# Tuning a nanobody against a RelE/StbE toxin

The target is a bacterial mRNA interferase toxin of the RelE/StbE family, from a type II toxin-antitoxin system.

Target sequence: MEIIWGSSFKKAYKKITKADPQLKNKIIKCLGLFANDPFHSSLNTHKLSGKLKDLWAFSVDNDCRVVFNFLDDGNVIMVDIGKHDEVY

Starting nanobody: QVQLVESGGGSVQAGGSLRLSCAASGSISSFEAMGWYRQAPGKQRELVAAILSNGIALYADFVKGRFTISRDNAKNTVYLQMNSLKPEDTAVYYCKASRSDPSNPDDQETYWGQGTQVTVSS

Predicted complex (target, then binder):
């Protein structure tokens, strides 16, 4: 499984890790877990509804979320990252 | 509430094939993801394959094209076709199904089967 970084995700990642450098290590750890099992229990991976239907999210911590989607080939594209209120 | 029952495990020689089945007591269309995990003695449970409600399949890197996950919504069953089996594939295989909790959509409802043994002799 390949994890593709979308342009919006790259921008959001740079912004959030500059503002909170300790979050960078948490994100890298979560990406490692995700690459092995996108449905690892600690990630709380779930499908989004309503205005974000057809997208998915997983948790970096209680406050930080990654928005992503599965591609037809089983690869993944990361769409956005941020605090819960900022991405949902 | 939902019960998952695995079948199709057994003993085979290396290079052999097995097909695992996971029958659900209700409609599988409500699950966002279903899949197969395995646990060998002394190891942690690991993902083998998953299939999403839209039919996209995911595979662990160690599968390397040897296994195929599929589902049949009419039969409420998920399958794992395992080919070119190796002794390293010896494990208990568990079916898993998950969906958003209707009472709290950010949470997941997760269901596990009881497991089926796969043994591959060299």
């Amino acid at each position: 499984m390949e994890i593709i970084w979308g342009s919006s995700f790259k921008k959001a990642y740079k912004k959030i890790t500059k503002a909170d450098p300790q979050l960078k290590n948490k994100i890298i750890k979560c990406l490692g877990l995700f690459a092995n099992d996108p449905f690892h229990s600690s990630l709380n991976t779930h499908k989004l509804s309503g205005k974000l239907k057809d997208l998915w999210a997983f948790s970096v911590d209680n406050d930080c979320r990654v928005v992503f989607n599965f591609l037809d080939d089983g690869n993944v594209i990361m769409v956005d990252i941020g605090k819960h209120d900022e991405v949902y | 509430q939902v019960q998952l029952v695995e079948s199709g495990g057994g003993s085979v020689q290396a290079g052999g094939s097995l097909r695992l089945s996971c029958a659900a007591s209700g409609s599988i269309s409500s699950f966002e993801a279903m899949g197969w995990y395995r646990q060998a003695p002394g190891k942690q449970r690991e993902l083998v394959a998953a299939i999403l409600s839209n039919g996209i399949a995911l595979y662990a890197d160690f599968v390397k094209g040897r296994f195929t996950i599929s589902r049949d919504n009419a039969k409420n069953t998920v399958y794992l076709q395992m080919n070119s089996l190796k002794p390293e594939d010896t494990a208990v295989y568990y079916c898993k199904a998950s969906r958003s909790d209707p009472s709290n959509p950010d949470d997941q409802e997760t269901y596990w089967g009881q497991g089926t043994q796969v043994t591959v002799s060299s």

Numbering is sequential along each chain, not an antibody scheme. The site includes a largely looped stretch of the toxin from Asp37 to Lys47, plus the strand residues Trp56 and Phe70. All three nanobody CDRs reach it, and framework residues Tyr37 and Leu47 meet the toxin's Asp37.

Every structure and every change in binding here is a prediction, not a measurement. Each round swaps nanobody residues in the best design so far, called the reference.

## Round 1

The swaps are Leu52→Tyr, Ile56→Ala and Lys96→Leu. In CDR2, Leu52 rests against the toxin's Phe39, Trp56 and Phe70, and Ile56 against its Phe70 and Asp72. CDR3's Lys96 hydrogen-bonds to the Phe39 backbone.

The predicted loss is large, and the complex cannot be modelled reliably. Leucine cannot make lysine's side-chain bond, but either CDR2 swap could also be responsible.

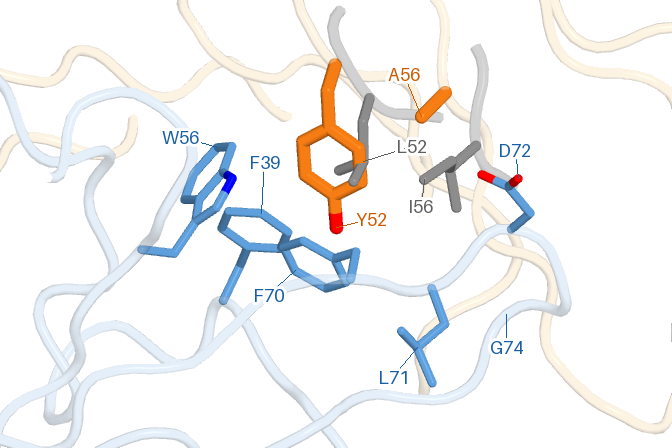
Leu52→Tyr and Ile56→Ala near target Phe39, Trp56 and Phe70, with old side chains gray, new ones orange and target residues blue. Throughout, dashed lines are the polar contacts of just the one model drawn; a bond that most other predictions lack is treated as absent in the text.

## Round 2

Next come Ala50→Val, Ala57→Asp and Asp106→Val. Ala50 touches target Phe39, Ala57 grazes Gly74, and the backbone of Asp106 hydrogen-bonds to Asn44.

This scores far below the reference. With no dependable placement, contacts cannot identify the cause.

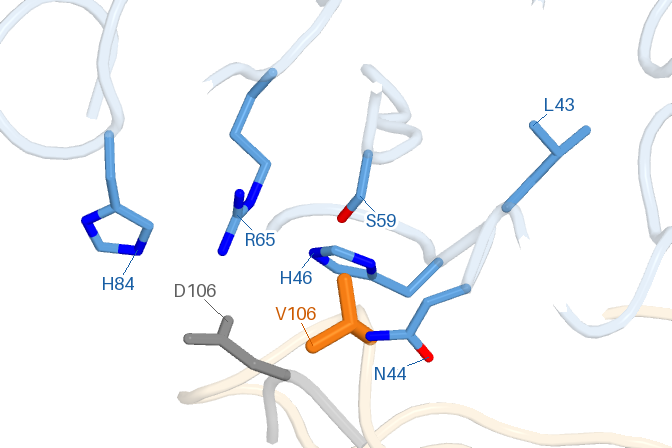
Asp106→Val laid onto the reference pose, near target Asn44, Arg65 and His84.

## Round 3

Leu52→Asn, Ile56→Ala and Leu58→Met alter the CDR2 residues around target Phe70. Leu58 also touches the toxin's Gly74.

The result is a large predicted loss and an uncertain pose. Stripping hydrophobic surface from 52 and 56 together may leave the ring poorly covered.

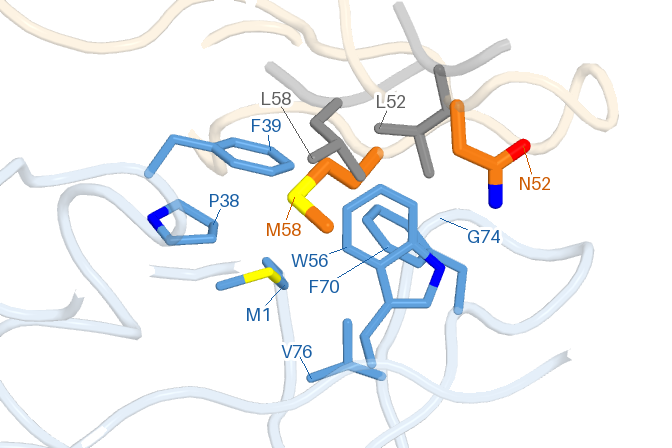
Leu58→Met and Leu52→Asn near target Phe39, Trp56 and Phe70.

## Round 4

Leu52→Arg and Ile56→Gln put long polar side chains where aliphatic ones meet target Phe70.

The variant scores far below the reference, without a trustworthy complex. Burying polar groups costs them their water, which may matter here.

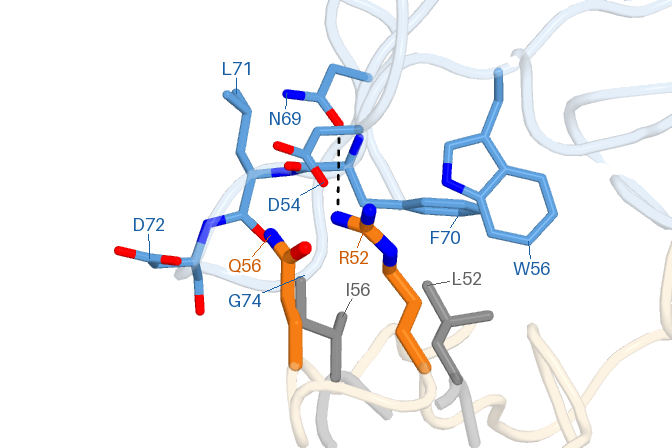
Leu52→Arg and Ile56→Gln near target Trp56, Phe70 and Asp72.

## Round 5

This round combines Glu32→Leu, Arg99→Gln and Gln108→Val. CDR1's Glu32 lies against target Lys47 and Trp56, Arg99 has no consistent partner, and Gln108 touches target His46.

A clear predicted loss follows. Leu32 keeps the same neighbours, Val108 only skims the toxin's Asn44 to His46, and Leu52 leaves Trp56. Losing a polar group beside Lys47 may contribute.

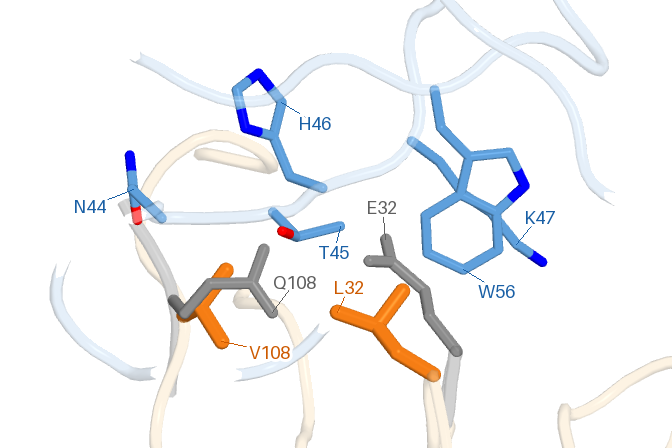
Glu32→Leu and Gln108→Val near target His46, Lys47 and Trp56.

## Round 6

Glu32→Met changes the neighbour of target Lys47 and Trp56 again, while Asp107→Glu lengthens a residue that brushes Asn44.

The design scores far below the reference and has no reliable pose. Position 32 again loses its polarity, though the swaps cannot be separated.

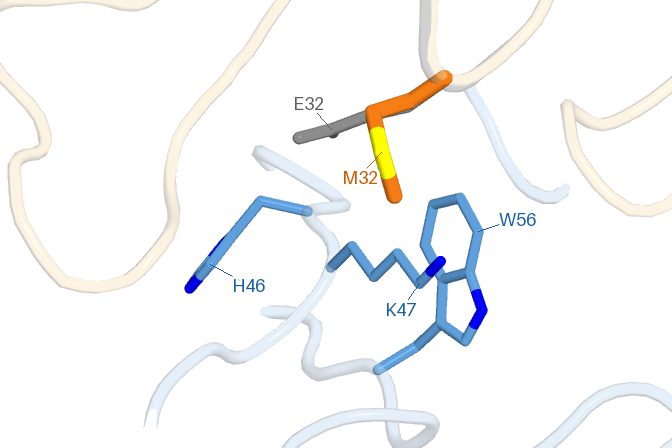
Glu32→Met laid onto the reference pose, near target Lys47 and Trp56.

## Round 7

Ile56→Met replaces a contact with target Phe70 and Asp72, and Ser100→Asp changes a CDR3 residue at the fringe of His46 and Lys47.

The predicted loss is large. No convincing complex emerges to explain it.

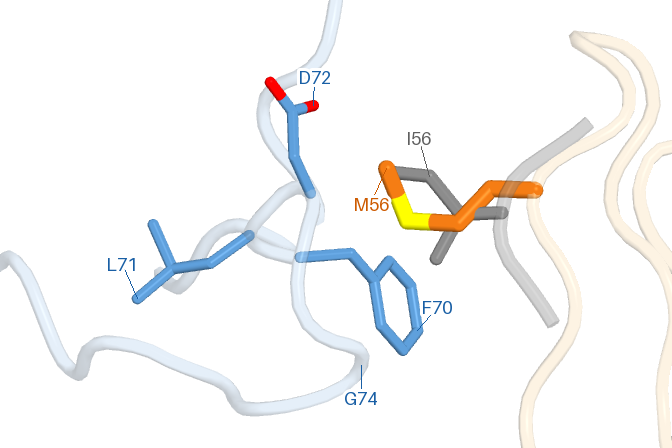
Ile56→Met near target Phe70 and Asp72.

## Round 8

The swaps are Ser53→Tyr, Lys96→Gly and Ser100→Tyr. Both serines lightly touch target Lys47, and Lys96 bonds to the Phe39 backbone.

This scores far below the reference, with its placement unresolved. The bulky rings may not fit, or the lysine may be missed.

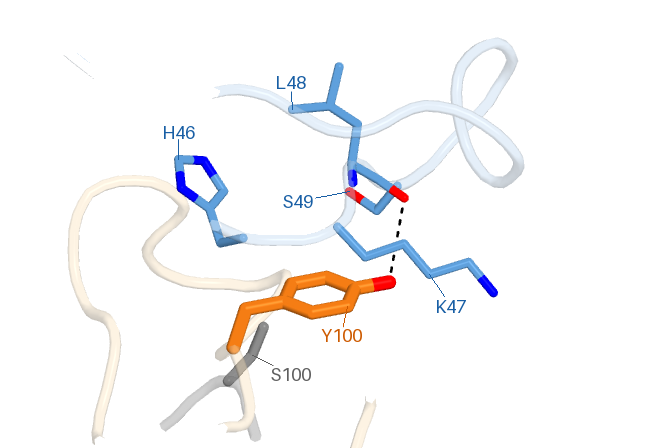
Ser100→Tyr near target His46 and Lys47.

## Round 9

Ala50→Phe and Gln108→Phe put rings at positions touching target Phe39 and His46, respectively.

The outcome is a clear predicted loss. Phe50 reaches the toxin's Pro38, Phe39 and Phe70, and Phe108 its Phe39, Thr45, His46 and Trp56. Yet nanobody Glu32 loses Lys47 and Trp56, suggesting that the added bulk displaces useful contacts.

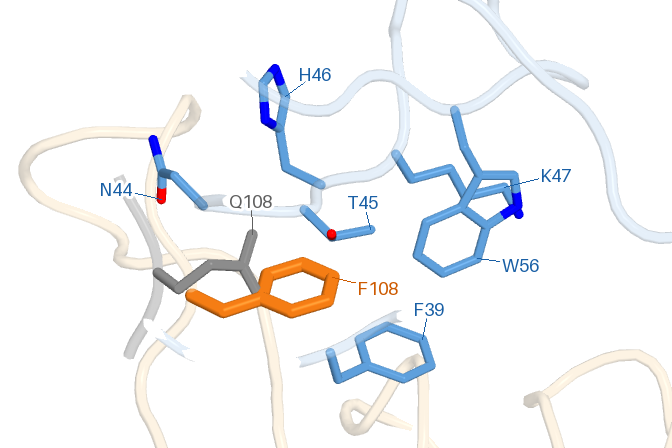
Gln108→Phe near target Phe39, His46 and Trp56.

## Round 10

Glu32→Gly removes the side chain beside target Lys47 and Trp56, while Leu52→Tyr and Ile56→Leu reshape the contact with Phe70.

The variant scores far below the reference and cannot be placed confidently. Tyr52 was also in round 1, making it a suspect, but it is never tested alone.

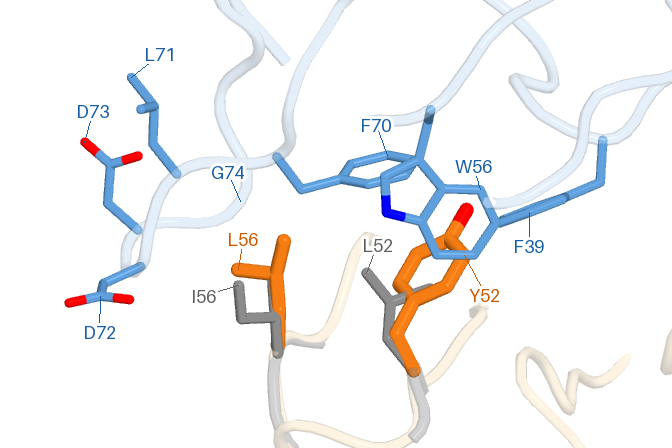
Leu52→Tyr and Ile56→Leu laid onto the reference pose, near target Trp56 and Phe70.

## Round 11

Thr110→Glu changes a CDR3 residue with no consistent target contact.

It brings a clear predicted gain and becomes the reference. Glu110 just reaches the toxin's Phe39 and Ser41, Gln108 gains Asn44, and Leu52 loses Trp56. The longer side chain may find a polar partner in Ser41, though such light contact explains the gain only partly.

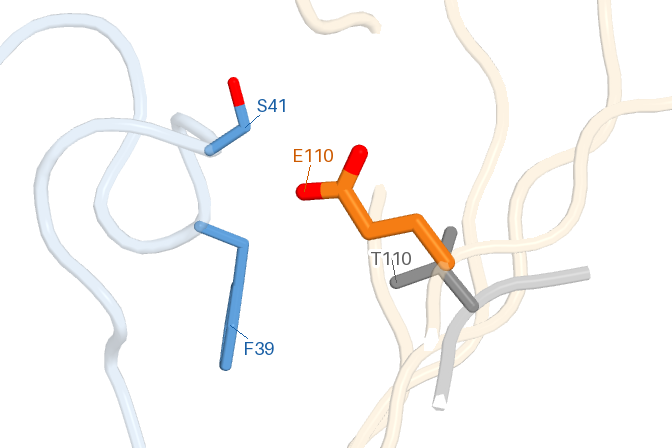
Thr110→Glu near target Phe39 and Ser41.

## Round 12

Here the swaps are Glu32→Gln, Leu52→Thr and Ser53→Asp. In the current reference, Glu32 touches target Lys47 and Trp56, Leu52 touches Phe39 and Phe70, and Ser53 hydrogen-bonds to Lys47.

The trio scores clearly above the reference and is carried forward. Gln32 keeps its partners, Thr52 meets the toxin's Trp56 and Phe70, and Asp53 forms a salt bridge with Lys47. Nanobody Ala50 and Leu58 also settle against Phe39. Charge pairing and a snugger fit are both plausible, but no swap earns individual credit.

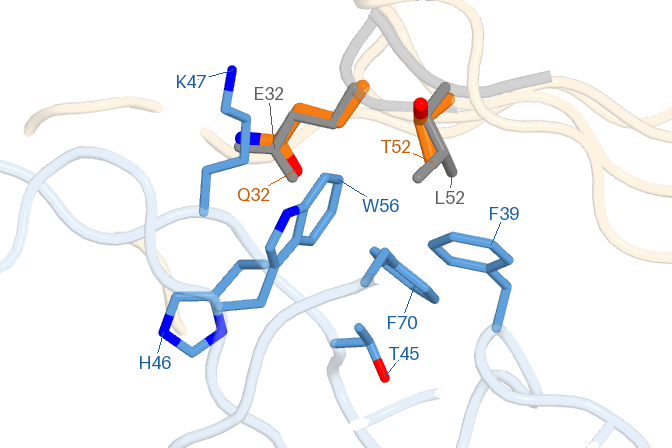
Glu32→Gln and Leu52→Thr near target Lys47, Trp56 and Phe70.

## Round 13

Ile56→Leu alters a contact with target Phe70, and Asp106→Glu extends the residue whose backbone bonds to Asn44.

The score is about level, so the reference stays. Leu56 touches the toxin's Phe70 and Asp72. Glu106 forms a salt bridge with Arg65 and hydrogen bonds with His84 and Tyr88. These exposed pairings may only repay the water they displace.

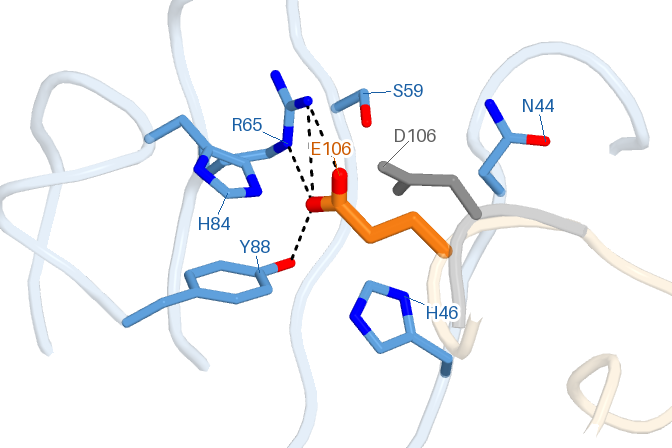
Asp106→Glu near target Arg65, His84 and Tyr88.

## Round 14

This round tries Ala33→Tyr, Asp53→Val and Gln108→Asn. Ala33 touches target Phe39, Asp53 pairs with Lys47, and Gln108 hydrogen-bonds to Asn44.

There is no real predicted change, and nothing is kept. Tyr33 stays on Phe39, Val53 touches Lys47 without a salt bridge, and Asn108 bonds to Asn44 and the Thr45 backbone. Nanobody Gln32 gains a bond to the Lys47 backbone. Either the salt bridge is dispensable or other changes offset its loss.

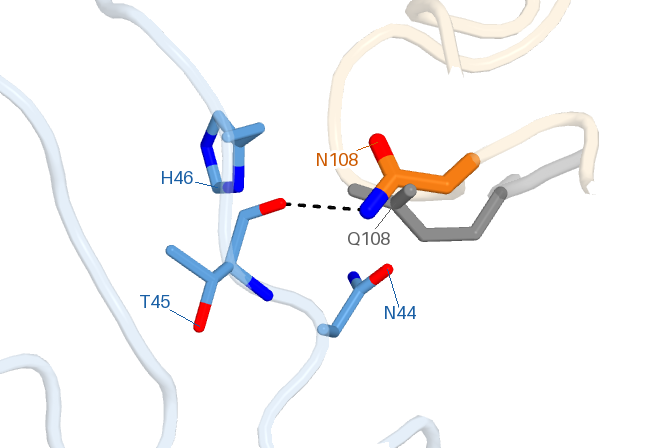
Gln108→Asn near target Asn44, Thr45 and His46.

## Round 15

Asp106→Gln removes the charge from the residue whose backbone bonds to target Asn44.

It scores about even with the reference and is set aside. Gln106 only grazes Asn44, so neither that bond nor the charge appears essential.

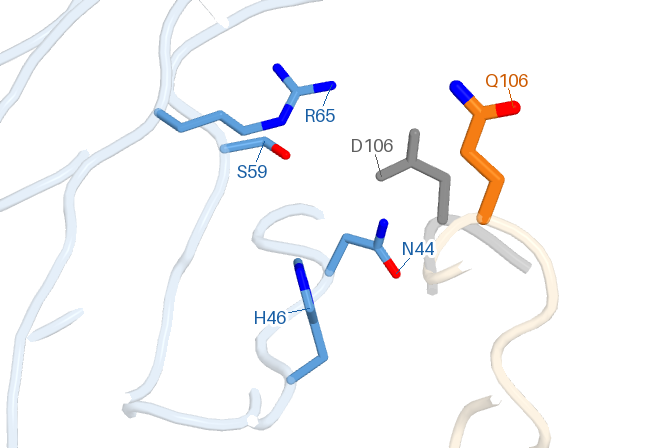
Asp106→Gln near target Asn44 and Arg65.

## Round 16

Ala57→Lys lengthens a CDR2 residue that brushes target Gly74.

Predicted binding is essentially unchanged, and alanine stays. Lys57 makes the same faint contact, probably pointing into solvent.

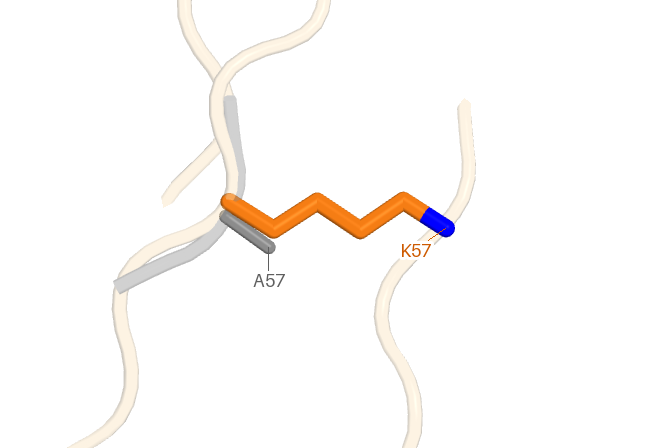
Ala57→Lys, with no target residue close enough to draw.

## Round 17

Thr52→Ile changes a contact with target Trp56 and Phe70, alongside Ala57→Thr near Gly74.

The pair roughly ties the reference and is not adopted. Ile52 adds target Phe39 while Leu58 loses it, and Thr57 remains peripheral. Threonine's compact branched shape may matter more than its hydroxyl.

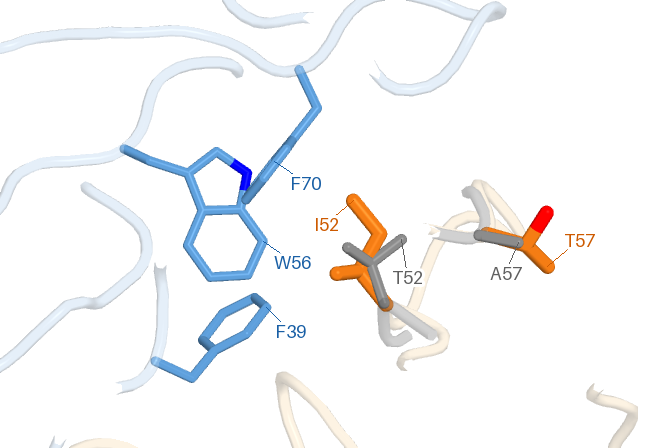
Thr52→Ile and Ala57→Thr, with target Phe39, Trp56 and Phe70.

## Round 18

Ala50→Val enlarges a neighbour of target Phe39, and Leu58→Arg replaces a residue touching Phe39, Phe70 and Gly74.

The variant scores clearly below the reference. Val50 keeps Phe39. Arg58 reaches the toxin's Met1, Pro38 and Phe70 and bonds to the Gly74 backbone, while nanobody Asp53 lies less closely against Lys47. Crowding at 50 or a charge on this hydrophobic patch could be the cost.

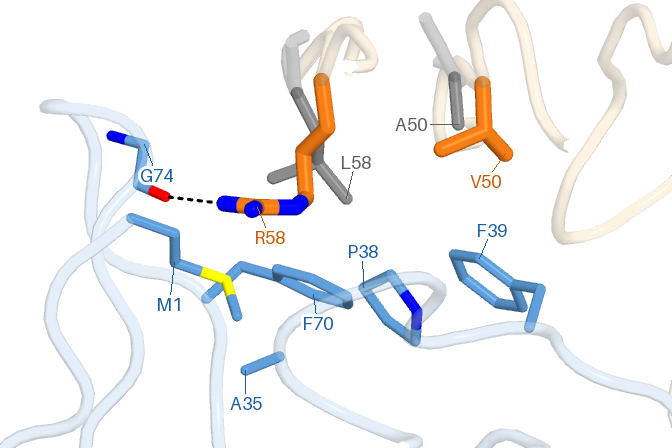
Leu58→Arg and Ala50→Val near target Pro38, Phe39 and Phe70.

## Round 19

Leu58→Ile reshapes the contact with target Phe39, Phe70 and Gly74, and Gln108→Val removes a side chain bonded to Asn44.

A clear predicted gain makes this the reference. Ile58 fits against the toxin's Pro38 and Phe70, and Val108 against Asn44 and His46. Elsewhere, Gln32 bonds to the target's Lys47 backbone, Ile56 reaches Leu71, and Asp106 bonds to His84. Branched side chains may seat the loops better. Val108 also appeared in round 5's loss, so its value may depend on its surroundings.

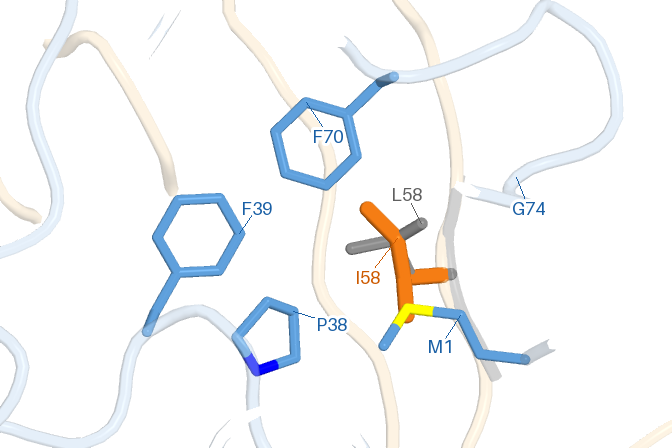
Leu58→Ile near target Pro38, Phe39 and Phe70.

## What this target wants

The best design comes from round 19 and carries Glu32→Gln, Leu52→Thr, Ser53→Asp, Leu58→Ile, Gln108→Val and Thr110→Glu. It scores far above the start, with a confidently predicted interface.

Final sequence: QVQLVESGGGSVQAGGSLRLSCAASGSISSFQAMGWYRQAPGKQRELVAAITDNGIAIYADFVKGRFTISRDNAKNTVYLQMNSLKPEDTAVYYCKASRSDPSNPDDVEEYWGQGTQVTVSS

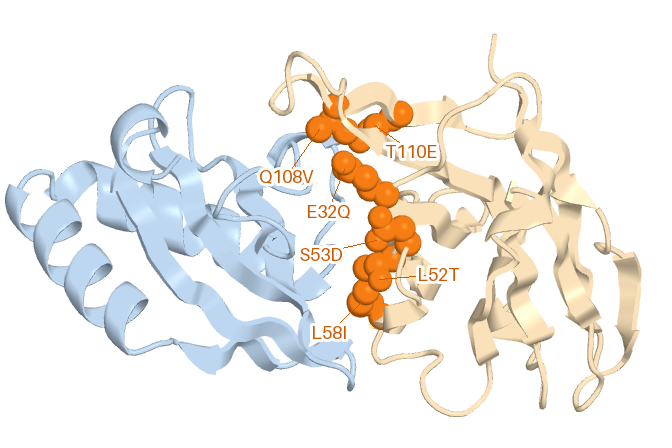
The final complex, with the target pale blue, the nanobody pale orange and changed side chains as orange spheres.

Over the toxin's Pro38, Phe39, Trp56 and Phe70, the predictions favor compact nanobody side chains: alanine at 50, threonine or isoleucine at 52, isoleucine or leucine at 56, and isoleucine at 58. Valine at 108 fits beside target Asn44 and His46.

Around that core they favor polar partners. Gln32 and Asp53 engage target Lys47, Lys96 bonds to the Phe39 backbone, Glu110 to Ser41, and framework Tyr37 to Asp37. Nanobody Asp106 ends up meeting target Arg65, His84 and Tyr88, although glutamine there scores about as well. Position 57 accepts lysine or threonine.

The predictions disfavor variants that enlarge 50, put tyrosine, asparagine or arginine at 52, shrink 56 to alanine, make 32 nonpolar, or replace Lys96 or Ser100. All of those swaps came in combinations, so treat them as cautions. Extra contacts alone do not reliably bring a predicted gain, and modest side chains that fit together appear to serve this site best.